Researcher: The target is the bacterial phosphotransferase system (PTS) lactose/cellobiose-specific IIA subunit.

Target sequence: MDIEMIVMKLVVCGGNARSSAIEALRSAKNGDFKHADERMEDAEKTIQEAHEVQTEMIQNELNGEKVEVGLLMVHAQDHLMNAMTVMDLCKEMIDILKKNNSR

Starting minibinder: SPRARTSRNMLQLGRRVARRHPRVFAILFGVAEPGDELTDDEFERRVDAALDEAEQNPDLLAFF

Predicted complex (target, then binder):
């Protein structure tokens, strides 16, 4: 198992998802809700890729292959959790903007 | 700053990982597509270029 590869994939997935969510919010602020939805879908796909990696790691651990948790993995998880939080907030803000625009 | 040093250390890790997984990380960084027929060296060069850009741009560096 290439732990360094896993760490970097989680870090980059987190960054990509966060960037897509912020772009989605910016698009919604400009009234382009189609582009906003597309960027939000991109963020969701990127997070799903990270979850697939985590699922494989959990399965390996359940099968007796221990995964070492060091500061690199904690750093990667921090980026991923931050991205998920940003995505949740951007979703809510986009919903507010859509509601205000339909009035 | 300590955060910038951590991010630069993560970039150095990324360069090492790209040598082992060049296609995967080229696609992940958005500098190649899954269907691209490139050599491993070509994928690695694209990832290195993306990391060079991130190292020079504080906004991009913060993602690491």
């Amino acid at each position: 198992m290439d732990i360094e590869m896993i760490v970097m994939k989680l870090v980059v997935c987190g960054g990509n998802a966060r960037s897509s969510a912020i772009e989605a919010l910016r698009s919604a602020k400009n009234g382009d809700f189609k582009h906003a939805d597309e960027r939000m879908e991109d963020a969701e796909k990127t997070i799903q890729e990270a979850h697939e990696v985590q699922t494989e790691m959990i399965q390996n651990e359940l099968n007796g292959e221990k995964v070492e948790v060091g500061l690199l993995m904690v750093h990667a998880q921090d980026h991923l959790m931050n991205a998920m939080t940003v995505m949740d907030l951007c979703k809510e803000m986009i919903d507010i903007l859509k509601k205000n625009n339909s009035r | 700053s300590p955060r910038a040093r951590t991010s630069r250390n993560m970039l150095q890790l990324g360069r090492r990982v790209a040598r082992r997984h060049p296609r995967v990380f080229a696609i992940l960084f958005g500098v190649a597509e899954p269907g691209d027929e490139l050599t491993d060296d070509e994928f690695e060069r694209r990832v290195d270029a993306a990391l060079d850009e991130a190292e020079q741009n504080p906004d991009l560096l913060a993602f690491f």

Modeller: All structures and binding changes here come from computational predictions, not laboratory measurements.

Researcher: What does F25M do? F25, in binder helix 2, rests against target M5 and M8.

Modeller: It ranks better and becomes the reference. M25 keeps both contacts, and binder F29 now reaches target M8. A flexible side chain may let this hydrophobic cluster settle more closely.

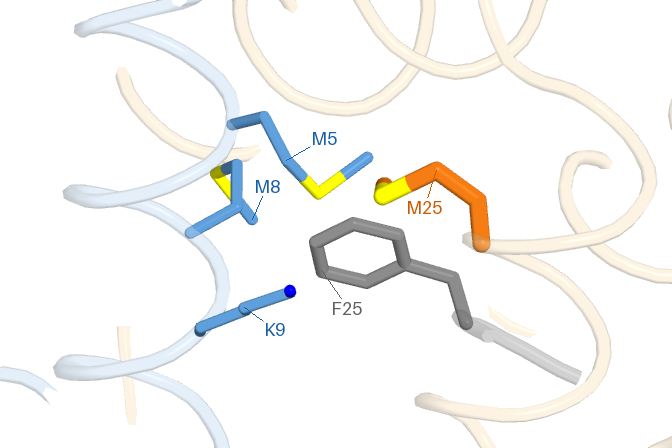
F25M beside target M5, M8 and K9, with the old side chain gray, the new one orange and target residues blue. Each close-up shows one of several predicted models, with close polar atoms joined by dashes; some don't hold up in repeat predictions, and the text doesn't count them.

Researcher: And V17K? This helix 1 valine sits against target E4, M5 and M8.

Modeller: Predicted binding is far weaker, and the binder has no reliable placement. Burying a charge against two methionines is probably costly.

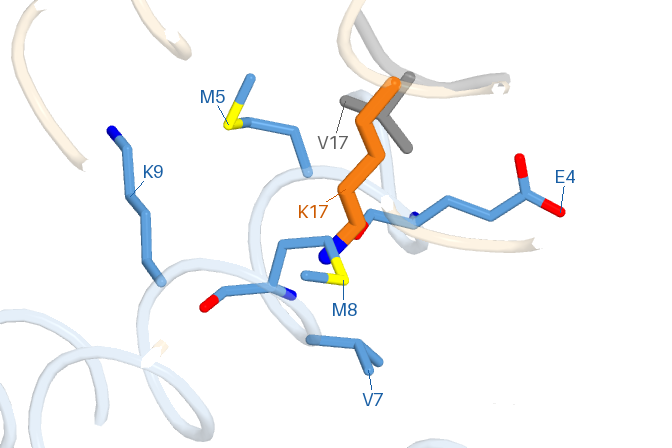
V17K laid onto the earlier pose, near target E4, M5 and M8.

Researcher: What about V17M, facing the same residues?

Modeller: It ranks far worse, so valine stays. M17 touches the same partners, but binder L13 loses target L72, and the salt bridges from binder R16 to target E4 and binder R20 to target D2 break. The longer side chain likely displaces helix 1.

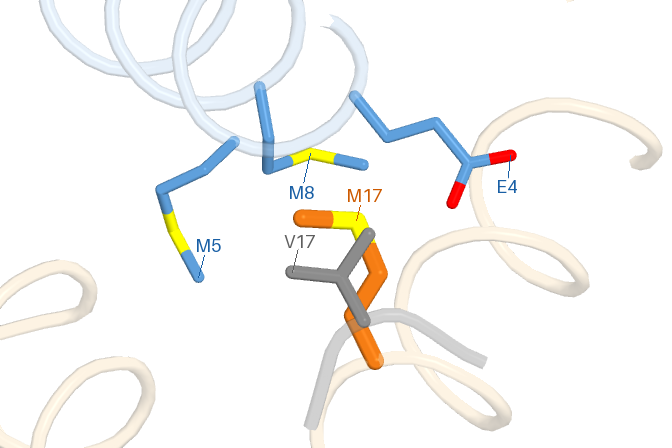
V17M with target E4, M5 and M8.

Researcher: V24, in binder helix 2, contacts target M5. How does V24K fare?

Modeller: This variant ranks better and is the new reference, retaining F25M. K24 only grazes M5, while binder H21 gains packing against target D2. Lysine may suit this edge position because its charge can stay in water.

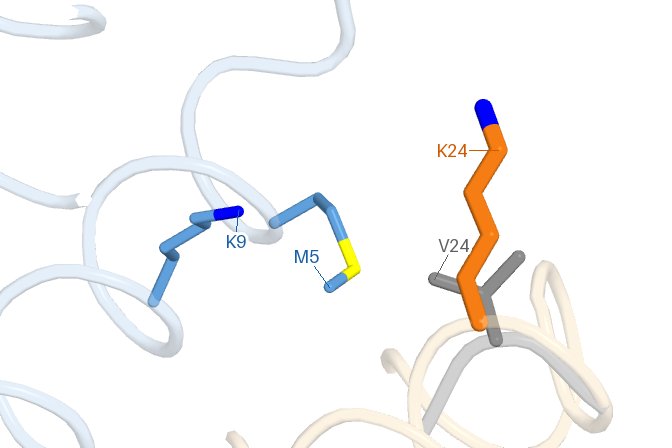
V24K near target M5 and K9.

Researcher: Take L13M+K24I+L28V+F63Y. On the target, L13 touches E4, M8 and L72, K24 grazes M5, L28 covers M8, K9 and V12, and F63 meets G15.

Modeller: It ranks worse and is dropped. M13 adds target V7, I24 rests on M5, and Y63 adds R18 and S19, but V28 lacks the M8 contact and binder M25 loses M5. Looser packing on the target methionines may outweigh the gains, though no replacement is isolated.

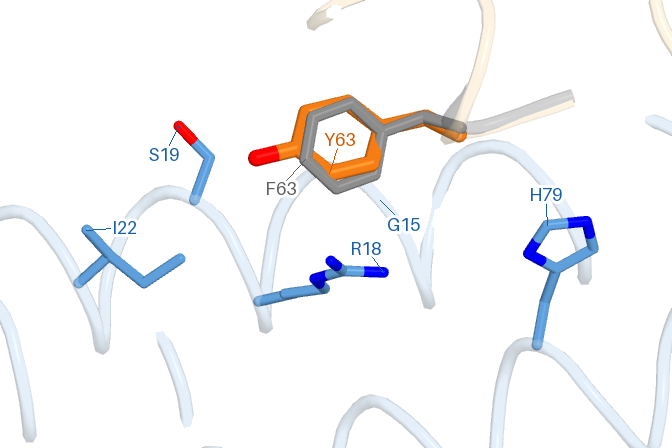
F63Y with target G15, R18 and S19.

Researcher: And T6F+L13D+R16D+F64S? Binder T6 skims target H75, L13 touches E4, M8 and L72, and R16 pairs with E4. Binder F64 contacts M8, and its backbone hydrogen-bonds to H75 and H79.

Modeller: The combination ranks far worse, with no dependable bound arrangement. Plausibly, target E4 repels both aspartates while hydrophobic packing is lost at positions 13 and 64.

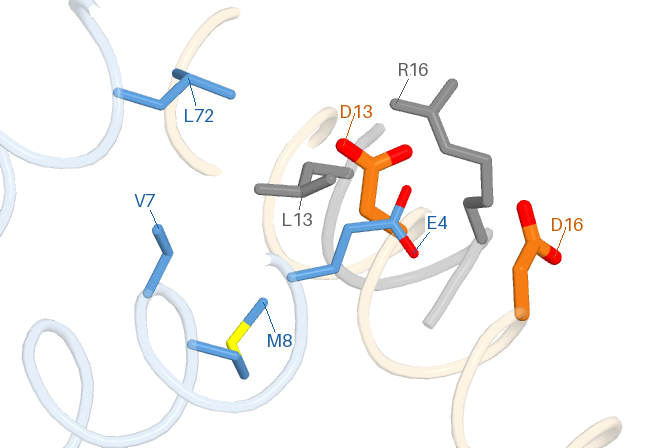
L13D+R16D near target E4, V7, M8 and L72.

Researcher: What of G14M+R16K+L28W+F63Y? Binder G14 hardly reaches target M8, R16 pairs with E4, L28 covers M8, K9 and V12, and F63 meets G15.

Modeller: It is predicted to bind far more weakly, and its placement is uncertain. Added bulk at 14 and 28 could crowd the target helix, but the effects cannot be separated.

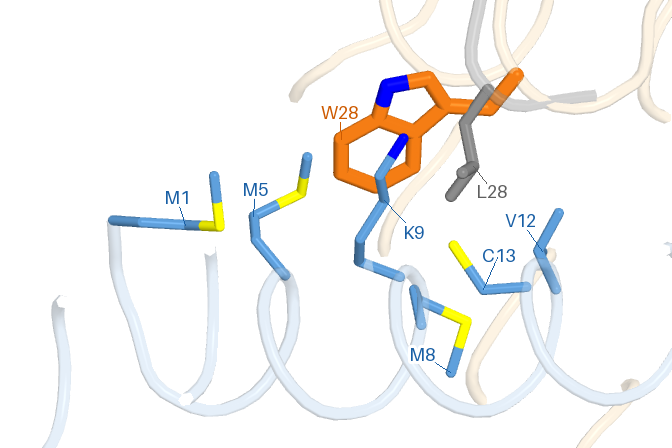
L28W among target M5, M8, K9 and V12.

Researcher: How about R16D+R20K+M25W+F64L? Both arginines pair with target E4, and R20 also with D2. Binder M25 touches M5 and M8, and F64 meets M8, H75 and H79.

Modeller: It ranks far worse, and no convincing complex emerges. Charge reversal beside target E4 and crowding by tryptophan are both possible causes.

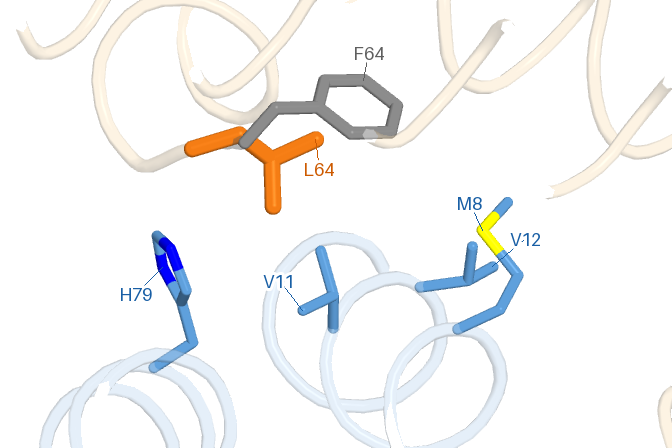
F64L with target M8, V11, V12 and H79.

Researcher: What happens with G14I alone, where the helix 1 glycine just brushes target M8?

Modeller: Predicted binding weakens, so glycine stays. I14 reaches target M8 and L72, but binder L13 loses E4 and M8, and R16 loses its salt bridge. Binder H21 and the F63 backbone gain hydrogen bonds to target E4 and H79, respectively, while binder R3 nears the like-charged target R18. The added side chain seems to shift the whole binder.

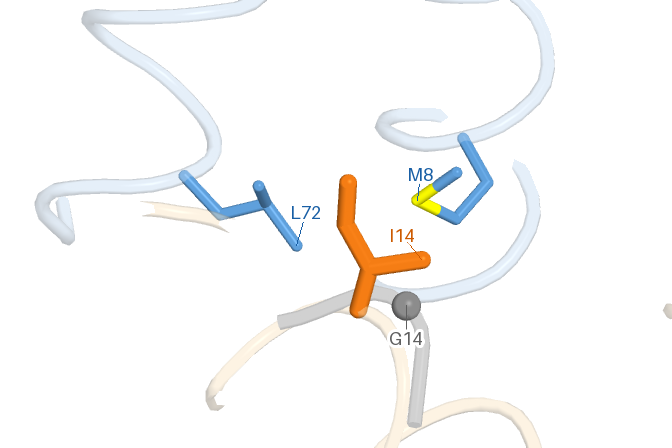
G14I by target M8 and L72, with the old binder laid onto the new pose.

Researcher: And R20H? This helix 1 arginine forms salt bridges with target D2 and E4.

Modeller: That ranks worse. H20 makes no lasting target contact, probably because histidine is too short and mostly uncharged.

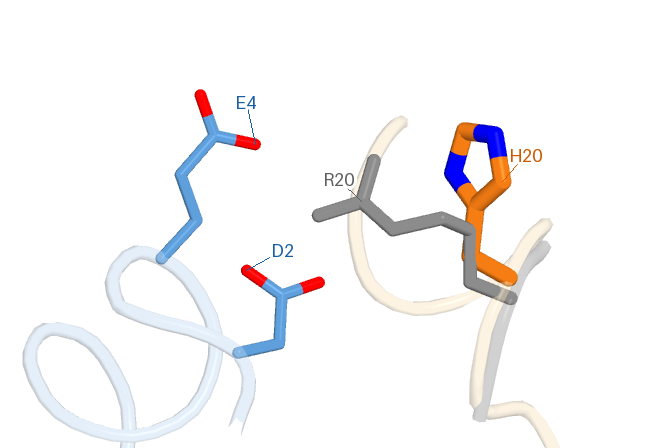
R20H beside target D2 and E4.

Researcher: How does M25R do, where the binder's methionine lies against target M5 and M8?

Modeller: It ranks far worse, without a trustworthy pose. Phenylalanine and methionine both pack here, so the likely problem is a charge inside the hydrophobic cluster.

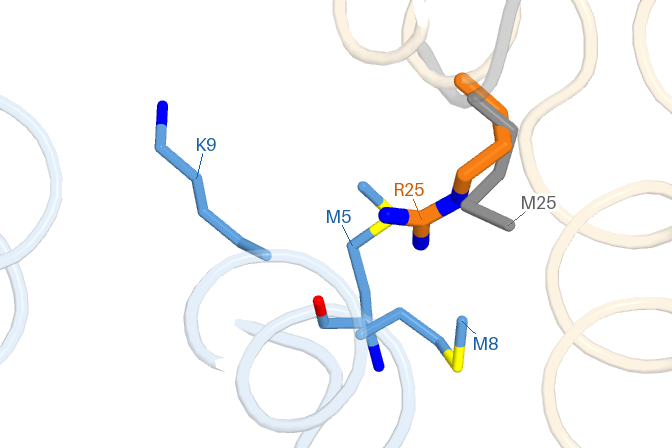
M25R laid onto the earlier pose, near target M5, M8 and K9.

Researcher: Consider M10I+R23A+F43R+F63N. Binder M10 touches target H75 and F63 touches G15, while R23 and F43 have no stable target partner.

Modeller: It is predicted to bind more tightly, and all four replacements enter the reference. I10 keeps H75, N63 keeps G15 and hydrogen-bonds to target S19, and A23 and R43 stay off the interface. The new hydrogen bond may help, but the gain belongs to the set.

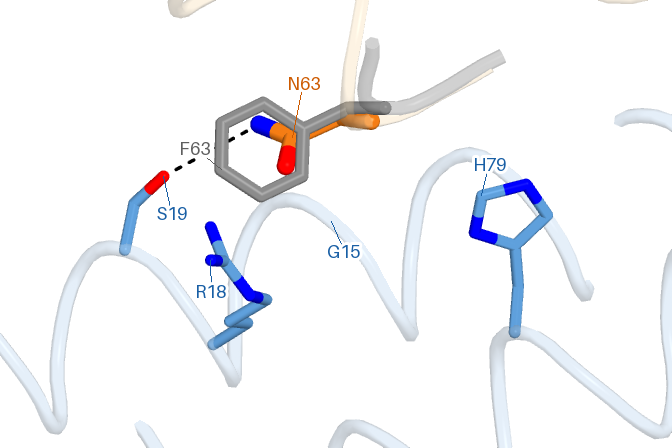
F63N with target G15, R18, S19 and H79.

Researcher: What about I10V+L28V+F29M+F64D? Binder I10 touches target H75. L28, F29 and F64 share target M8 and V12, with L28 also on K9, and F64 on V11 and bonded through its backbone to H75 and H79.

Modeller: This one ranks far worse and cannot be placed with confidence. Trimming several hydrophobic side chains and adding a charge probably undermines the packing around target M8 and V12.

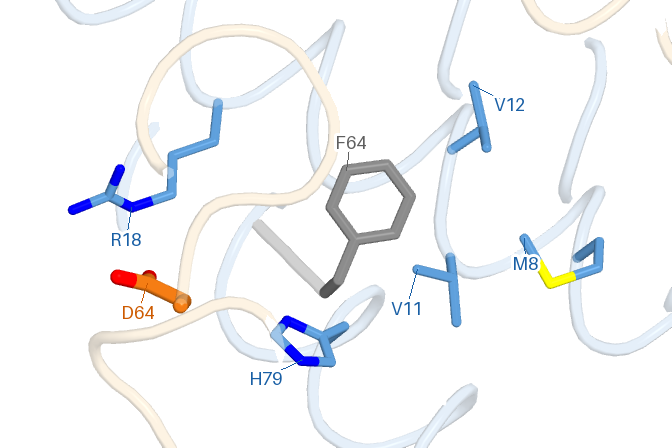
F64D laid onto the earlier pose, near target M8, V11, V12 and H79.

Researcher: And F64N alone, replacing that terminal ring on target M8, V11 and V12?

Modeller: Binding is predicted to be far weaker. N64 touches and hydrogen-bonds to target H79 only, and binder N63 loses G15 and S19. Binder T6, I10 and L13 gain packing on target H75, V11 and V7, respectively. This suggests the binder shifts without the ring to anchor it.

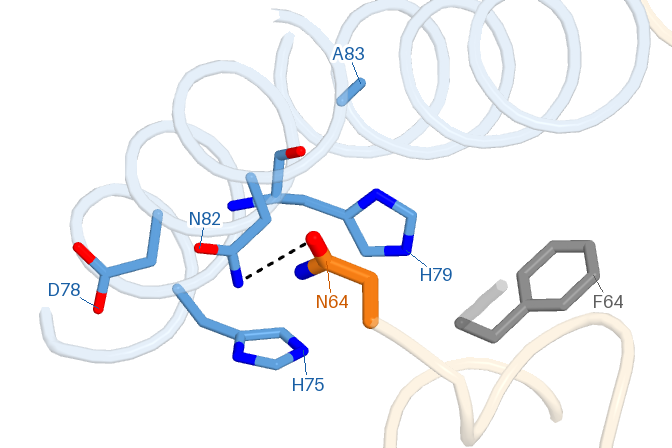
F64N near target H75, D78 and H79, with the old binder laid onto the new pose.

Researcher: What does L13M do by itself? The leucine touches target E4, M8 and L72.

Modeller: The ranking is about the same, and leucine is kept. M13 holds those contacts and adds target V7. Either hydrophobic side chain seems to fit, so L13M probably does not explain the earlier result for L13M+K24I+L28V+F63Y.

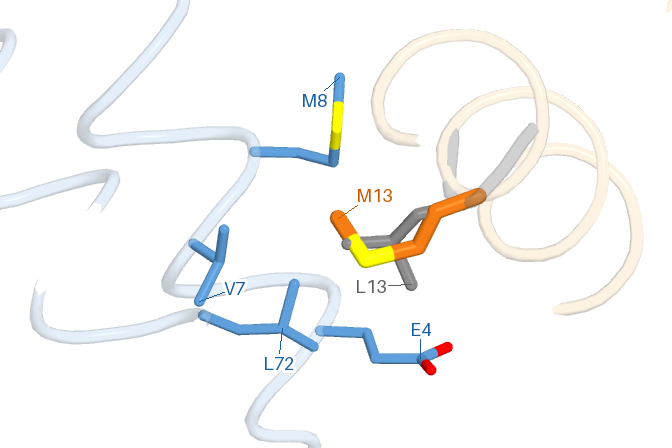
L13M with target E4, V7, M8 and L72.

Researcher: How does V17K fare on the present reference, where valine still meets target E4, M5 and M8?

Modeller: Again it ranks far worse, with no reliable pose. The replacements elsewhere apparently do nothing to accommodate a long, charged side chain here.

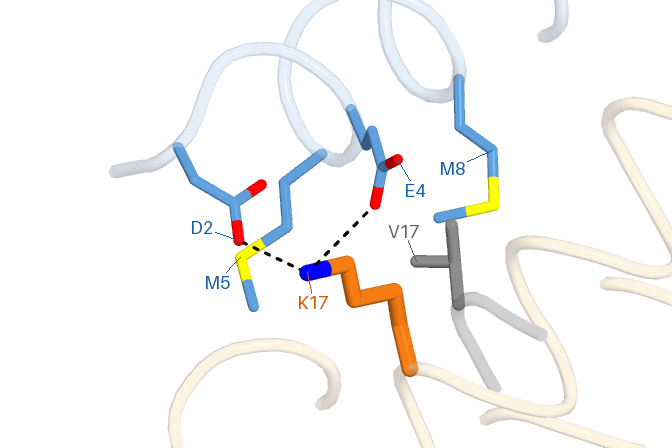
V17K near target D2, E4, M5 and M8.

Researcher: And V17I, at that same contact with target E4, M5 and M8?

Modeller: It ranks worse. I17 keeps those partners, but binder H21 loses target M5 and F64 loses M8. Even one extra carbon seems to disturb the fit.

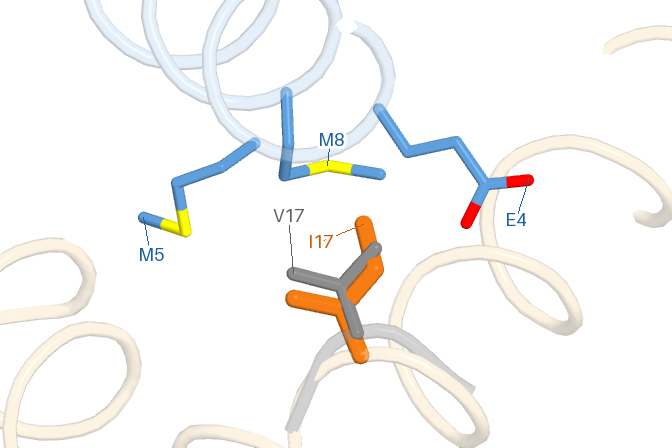
V17I with target E4, M5 and M8.

Researcher: Which design is best overall?

Modeller: The one carrying M10I+R23A+V24K+F25M+F43R+F63N. It ranks far better than the start, and its interface is predicted with confidence.

Its sequence: SPRARTSRNILQLGRRVARRHPAKMAILFGVAEPGDELTDDERERRVDAALDEAEQNPDLLANF

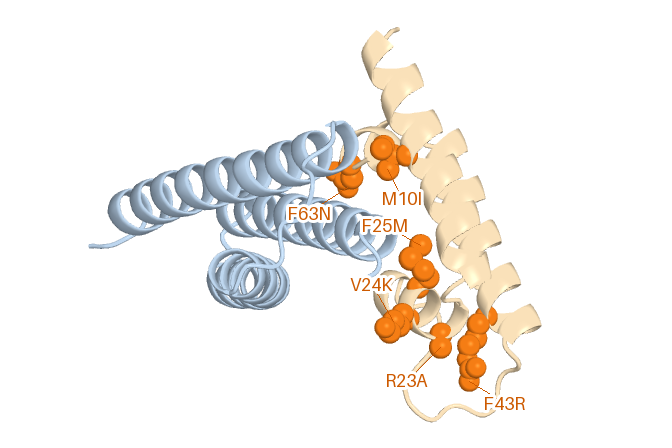
The final complex, with the target pale blue, the binder pale orange and side chains that differ from the start as orange spheres.

Researcher: What does this target want from a binder?

Modeller: The predictions favor closely fitted hydrophobic cover over target M5, M8, V11 and V12. On the binder, that means leucine or methionine at 13, valine at 17, methionine at 25 and phenylalanine at 64, whose backbone also meets target H75 and H79. L28 and F29 complete the patch, though neither is varied alone.

Around it, they favor polar partners: binder R16 and R20 against the acidic D2 and E4 patch, and lysine at 24. Asparagine at 63 reaches target S19, though its own contribution is uncertain.

They disfavor extra bulk at 14 or 17, charge at 17 or 25, histidine in place of R20, and a small polar residue at 64.